User: Which surface of the DUF4174 domain-containing protein from Haliscomenobacter sp. does this 85-residue minibinder cover?

Target: MHMLHYNRSSSFHFIYFIALGVLGSSTLFAQQLDPYRWKNRVLLIFAPDLPDNRLVDQLSLLDAERAGLADRDLKVLVLTPKGNIEFSAADSRHLYEVYKVGKETFMVILIGKDGTAKLRTKQPIAPAVLFDTIDAMPMRQAEKKRK

Starting design: DEELERLLEKLKEKAEELSKVKDIKDIPLAKKFRRISGFLLKNGLFDVFLAIFRKIVEEIKDEKEREELMKLVDEAEKLLKEKKR

Predicted starting complex, target first:
Amino acid sequence: MHMLHYNRSSSFHFIYFIALGVLGSSTLFAQQLDPYRWKNRVLLIFAPDLPDNRLVDQLSLLDAERAGLADRDLKVLVLTPKGNIEFSAADSRHLYEVYKVGKETFMVILIGKDGTAKLRTKQPIAPAVLFDTIDAMPMRQAEKKRK
Amino acid sequence: DEELERLLEKLKEKAEELSKVKDIKDIPLAKKFRRISGFLLKNGLFDVFLAIFRKIVEEIKDEKEREELMKLVDEAEKLLKEKKR
Repeated sequence: MHMLHYNRSSSFHFIYFIALGVLGSSTLFAQQLDPYRWKNRVLLIFAPDLPDNRLVDQLSLLDAERAGLADRDLKVLVLTPKGNIEFSAADSRHLYEVYKVGKETFMVILIGKDGTAKLRTKQPIAPAVLFDTIDAMPMRQAEKKRK
Repeated sequence: DEELERLLEKLKEKAEELSKVKDIKDIPLAKKFRRISGFLLKNGLFDVFLAIFRKIVEEIKDEKEREELMKLVDEAEKLLKEKKR
């Protein structure tokens, strides 16, 4: 009979933990992104290999909107399971684990300046969607007032 | 960063010349690379730049030209690994 009681208590703590874990995990599990926190938004592009067609498509879309990226402090990072120039293979694997990205999966994740994930998709993201999402954030609205 | 950046800029110029070659200019990857190569370099995405450029060079039919450009790509990748941060 105690197990049913514990299960209900565990369920409420689990839900509460998930909500707190999402907020906390964005700051704790994203240690490799600490240099960007409170300075940049980050677009993480995970690709199985560097000459991936979806990676090229995503980068082509972003190139067309360079001024909009710069205005929003959006840093673009490309990750593969083998790492990149900025991240060792070990650091890259950790980012794959934190964001739960499969090694064979193309994934694009928008990280806010607060370090939390805002968008996640297995397809290239249109810049308009990125900008609309960013522009709705209170921090972005405060930045525009100061700028 | 001067030696690597100079070599990468040389490769970008070679890529632009290559994009005008009949066999290469209509390859979708080559068209997209022509547009994004500057963006890649300005954002420090050198490994992406070299990986895509290598794929394009592999499509060159003239064996001598292909081998010459591949040597430049190999040199740039070696410099990139040696200058790892």

Reply: It covers a helical stretch of the target from V56 to L69, the neighboring strand at V78, and loop residues L50, P51 and I85. The binder's second helix lies along the helical stretch, while its third and fourth reach toward the loops. All structures and outcomes here are computer predictions of binding, not measurements.

User: Taking the starting design as the running best, what do the binder substitutions K32Y and I36Y do?

Reply: The calculation strongly disfavors them. K32 forms a salt bridge with target D57, and I36 rests against target L59, S60 and D63. With two tyrosines, the binder has no reliable placement, perhaps because of the lost charge or added bulk.

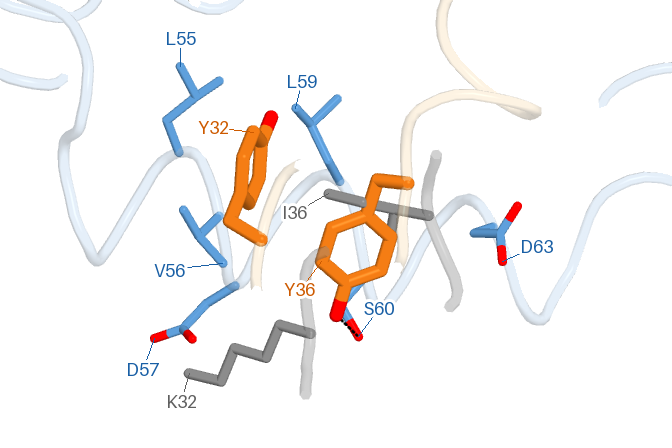
I36Y and K32Y near target V56, D57, L59 and D63, with old side chains gray, new ones orange and target residues blue. The close-ups each come from a single predicted structure, whose polar contacts are dashed; only those that persist from model to model count as bonds in the text.

User: What about F46E with K83A?

Reply: This candidate is favored and becomes the running best. F46 only grazes target I85, and neither E46 nor either residue at 83 holds a steady target contact. Binder F39 even loses target L62, so these changes leave the gain unexplained.

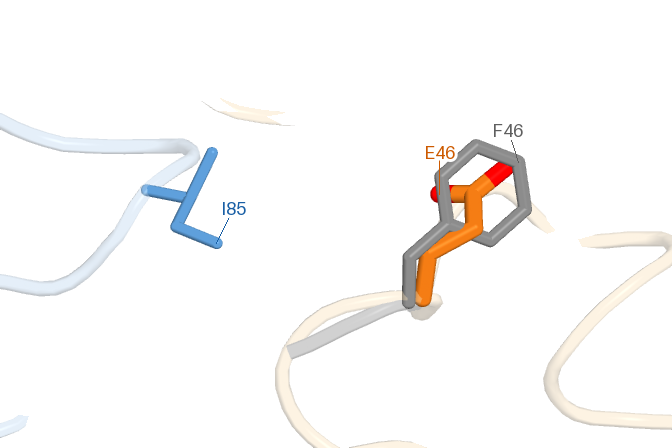
F46E beside target I85.

User: And K55Q, L80D and K84N?

Reply: They are heavily disfavored. In the running best, K55 touches target P51, L80 meets target I85, and K84 hydrogen-bonds to the target backbone at I85 and E86. The candidate cannot be placed with confidence; a charged aspartate may be a poor partner for isoleucine.

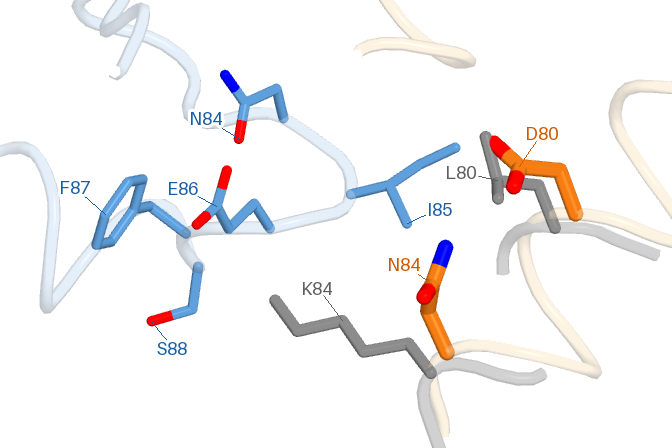
K84N and L80D near target N84, I85 and E86.

User: How do L40F and I52Q fare?

Reply: The calculation disfavors them by a wide margin. F40 leans on target L59, which L40 only brushes. Q52 keeps the isoleucine's contacts with target P51 and V56 and adds a hydrogen bond to the backbone of target D52. Added contacts need not help, and partly burying a polar amide may be costly.

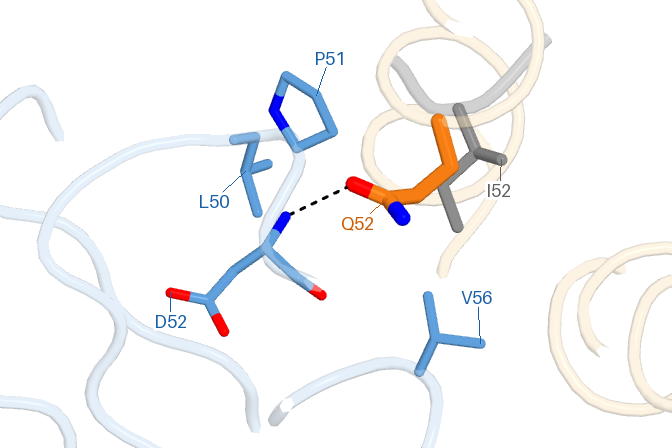
I52Q among target L50, P51, D52 and V56.

User: Suppose we make K32I, L45Y and I52F.

Reply: That combination is strongly disfavored, with no dependable binding arrangement. It removes the charge that pairs with target D57 and puts rings where L45 skims target V76 and V78 and where I52 meets target P51 and V56. Crowding is a possibility.

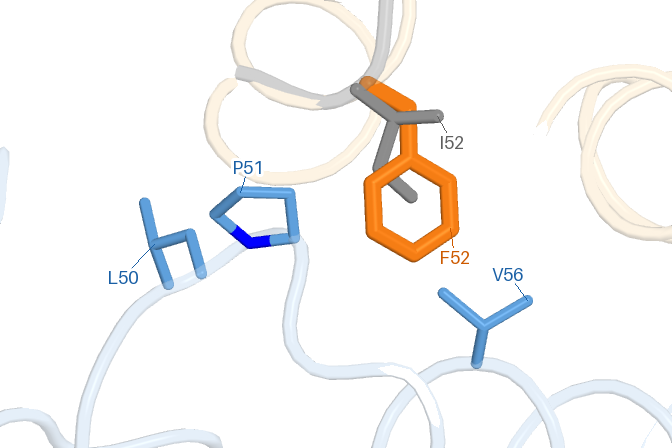
I52F, overlaid on the earlier pose, near target L50, P51 and V56.

User: What happens with F39R, K55M and K84E?

Reply: These too are heavily disfavored, and their placement is uncertain. F39 lies against target D63, R66 and L69, while K84 sits by target E86. Both R39 and E84 could therefore face like charges.

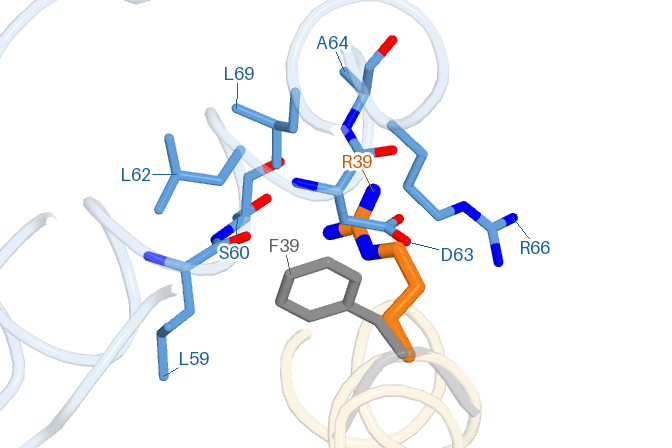
F39R, overlaid on the earlier pose, near target D63, R66 and L69.

User: And A15V with I56V?

Reply: The calculation is essentially indifferent, so the running best stays. Neither binder position steadily touches the target, before or after.

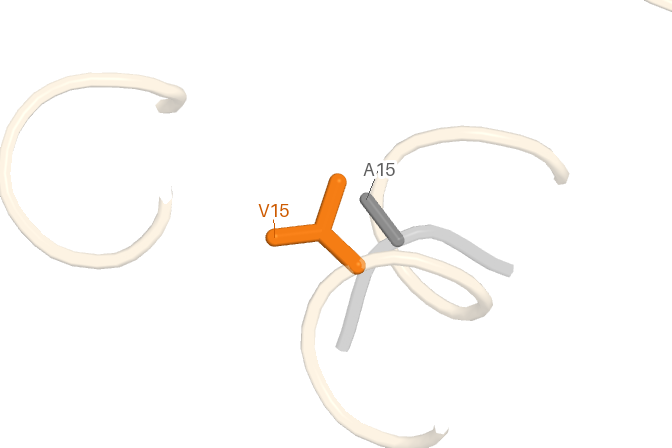
A15V, with no target residue close enough to draw.

User: What of K32P, F39K and L80Q?

Reply: The candidate is sharply disfavored and has no trustworthy pose. Proline may disrupt the second helix as well as removing the salt bridge to target D57. The other substitutions put polar groups where hydrophobic side chains meet target L69 and I85.

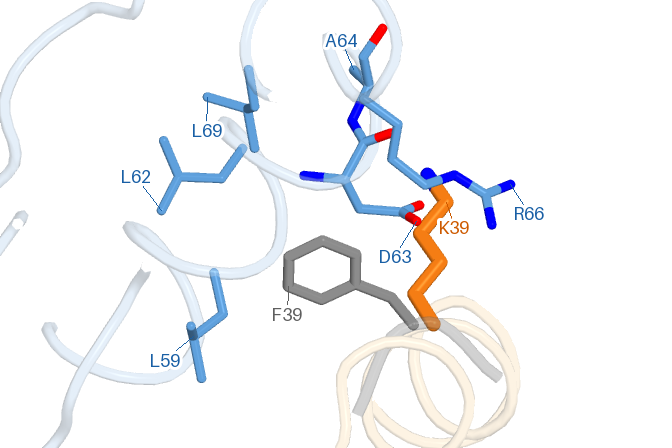
F39K, overlaid on the earlier pose, near target D63, R66 and L69.

User: How about F39Y, L40K and I52F?

Reply: The calculation comes down heavily against them, finding no convincing placement. They add a hydroxyl near target D63 and R66, a charge near target L59, and bulk near target P51 and V56. Any of these could be responsible.

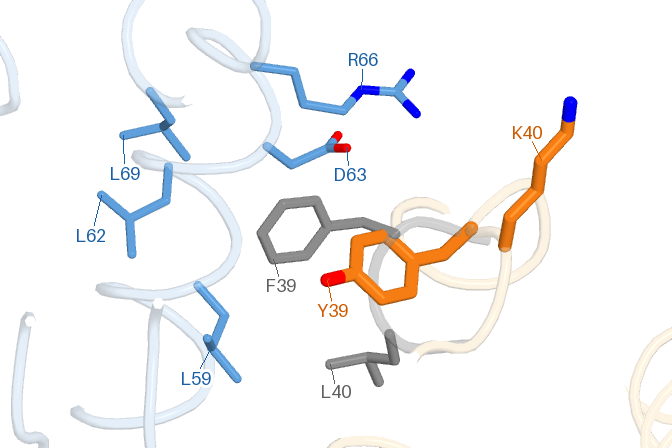
F39Y and L40K, overlaid on the earlier pose, near target L59, D63 and R66.

User: What if F39Y comes with L80M instead?

Reply: That pair is also strongly disfavored. Y39 keeps target D63 and R66 but trades L69 for L59, while M80 still meets target I85. The fit may depend on exact shape, though neither substitution is tested alone.

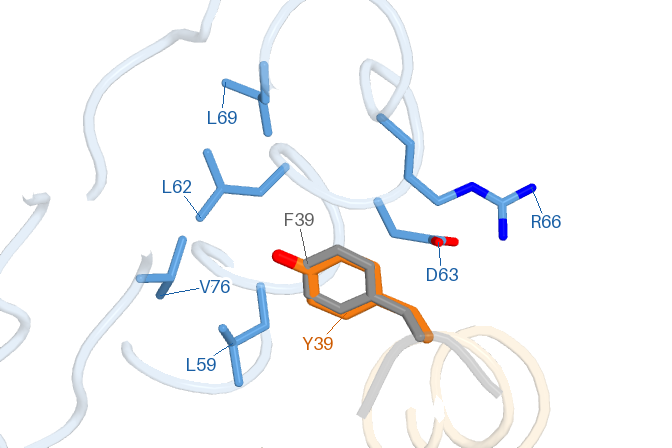
F39Y among target L59, D63, R66 and L69.

User: What do D1S, E59G and V73L do?

Reply: The calculation favors them, making this candidate the running best. None of these positions has a steady target contact before or after, but binder L40 now settles against target L59. The effect may be indirect, through helix packing or reduced negative charge.

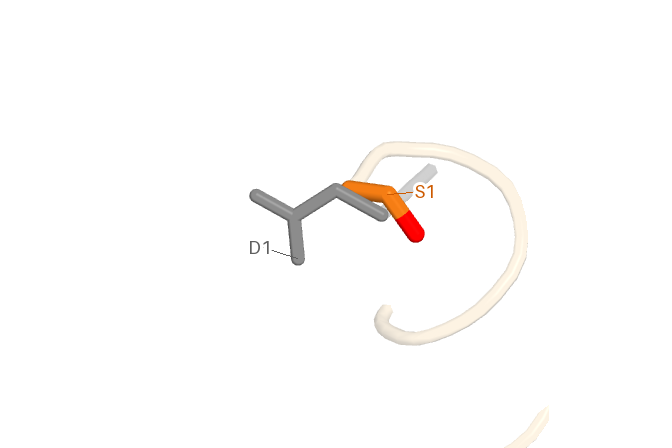
D1S, with no target residue near enough to show.

User: Next, I60V, K84A and R85Q?

Reply: They are disfavored. K84 now touches target I85 and forms a salt bridge with target E86, whereas alanine only grazes I85. Binder positions 60 and 85 make no steady contact either way. Elsewhere, binder D47 loses its hydrogen bond to target N84, and the second helix loses some contacts.

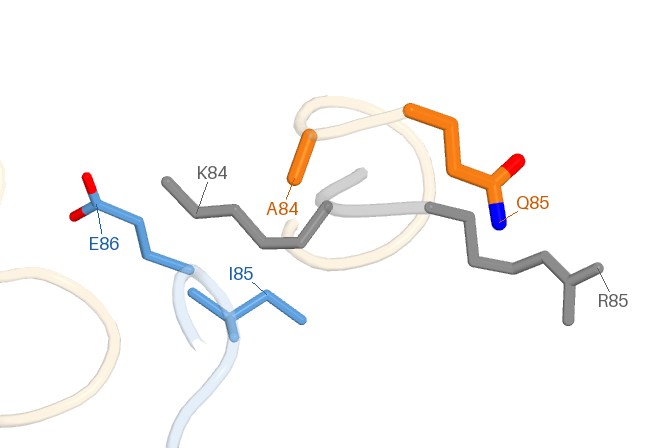
K84A and R85Q beside target I85 and E86.

User: And K84A and R85Q with L7I?

Reply: Again the calculation disfavors the candidate. Position 7 stays off the target, while the same salt bridge and hydrogen bond disappear. The repeat points to the shared substitutions, most plausibly K84A, although R85Q cannot be excluded.

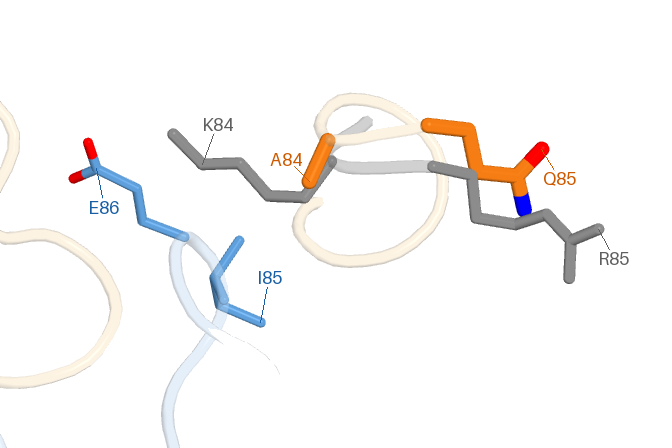
K84A and R85Q near target I85 and E86.

User: How do I36S, N43W and V48Y fare?

Reply: They are heavily disfavored, and the binder shifts. W43 spreads over target L59, L62, D63, R66 and V76, but the asparagine's backbone hydrogen bond with target K75 is gone. S36 gives up the isoleucine's contacts, position 48 moves from target V78 to T80, and binder F39 loses target R66 and L69. The large rings may displace the original fit.

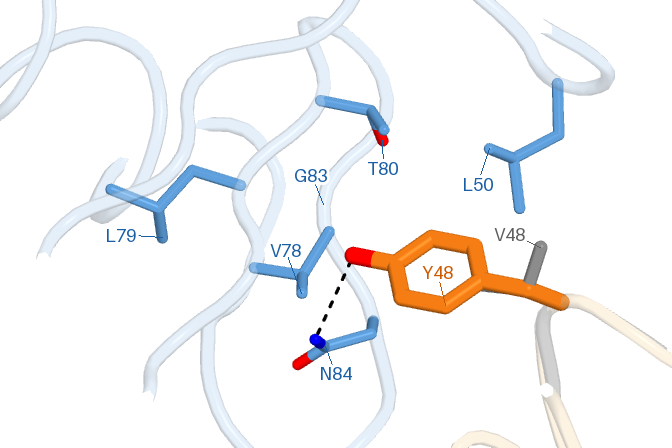
V48Y near target L50, V78 and T80, with the old binder overlaid on the new pose.

User: What about F39L, K55R and K84R?

Reply: Though chemically conservative, they are strongly disfavored. L39 keeps target D63 and R66 but misses L62 and L69, which F39 reaches in the running best. R55 still touches target P51, but R84 lacks the salt bridge to target E86. Matching charge or hydrophobicity appears insufficient.

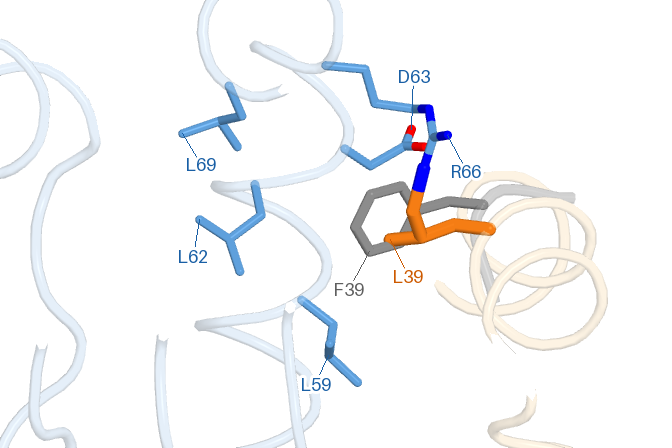
F39L among target L62, D63, R66 and L69.

User: And K32L, F39H and D47G?

Reply: The calculation disfavors these by a large margin. L32 keeps target V56 but cannot pair with D57. H39 hydrogen-bonds to target D63 yet loses L62, R66 and L69. Glycine gives up the hydrogen bonds from binder D47 to target N84 and the E86 backbone.

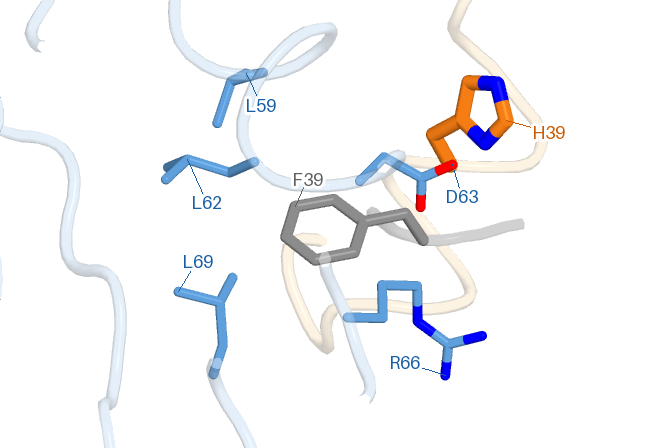
F39H among target L62, D63, R66 and L69.

User: What comes of D47I, E77I and L80N?

Reply: This candidate is sharply disfavored. I47 lies against the target's N84 to E86 loop without the aspartate's hydrogen bonds. I77 gains a firmer contact with target I85, but N80 mostly loses the leucine's, and binder K84 no longer pairs with target E86. That loop seems to need polar partners as well as hydrophobic cover.

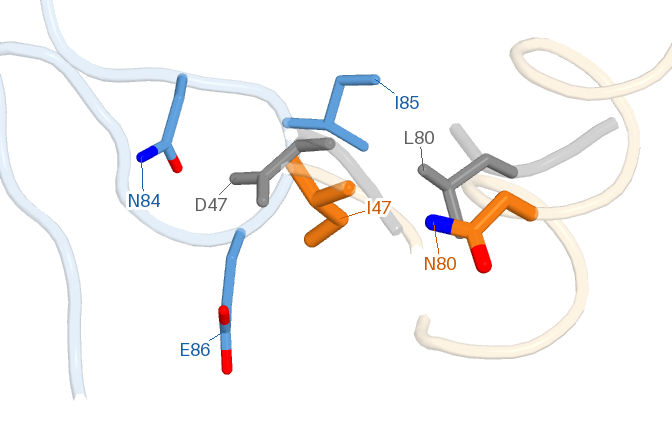
D47I and L80N beside target N84, I85 and E86.

User: And K32Y, D47N and E77R?

Reply: The calculation strongly disfavors them and cannot place the binder reliably. The charge facing target D57 is gone, the aspartate bonding to target N84 becomes a neutral amide, and a charge reverses beside target I85. Their separate effects are unknown.

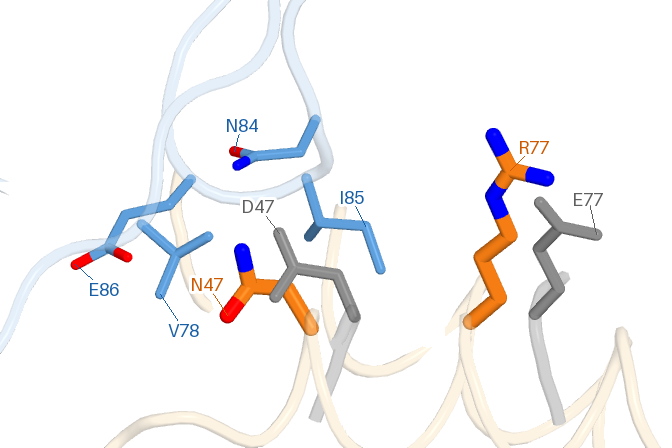
D47N and E77R near target V78, N84, I85 and E86.

User: Which design is best overall, and what does this target want?

Reply: The best carries F46E, K83A, D1S, E59G and V73L. The calculation strongly favors it over the start, and its interface is confidently predicted.

Final design: SEELERLLEKLKEKAEELSKVKDIKDIPLAKKFRRISGFLLKNGLEDVFLAIFRKIVEGIKDEKEREELMKLLDEAEKLLKEAKR

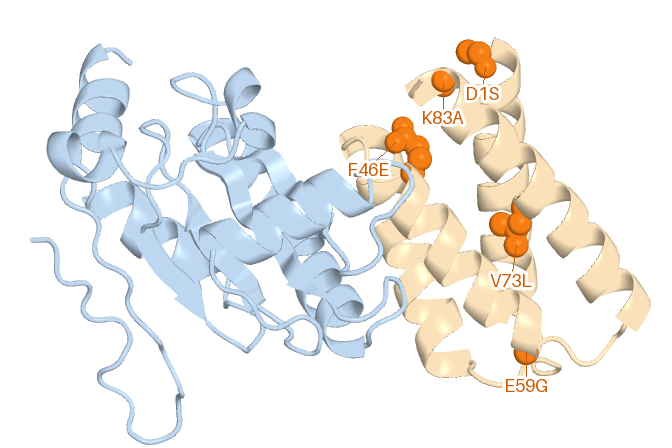
The final complex, with the target pale blue, the binder pale orange and side chains that differ from the start as orange spheres.

Along the target's helical stretch, the predictions favor binder F39 against L62, D63, R66 and L69, aliphatic I36 and L40 against L59, and positively charged K32 beside D57. Binder V48, A51 and I52 supply compact hydrophobic cover for target V78, L50 and V56, respectively, with binder K55 against target P51. At the target's N84 to E86 loop, they favor binder D47 for hydrogen bonds, L80 against I85, and K84 for the salt bridge to E86.

They disfavor candidates that add bulky rings at the interface, make its hydrophobic positions polar, remove its salt bridges or replace binder F39, even conservatively. Because the substitutions come in groups, these preferences are inferences. The predicted gains come from keeping that core and changing positions with little or no direct target contact.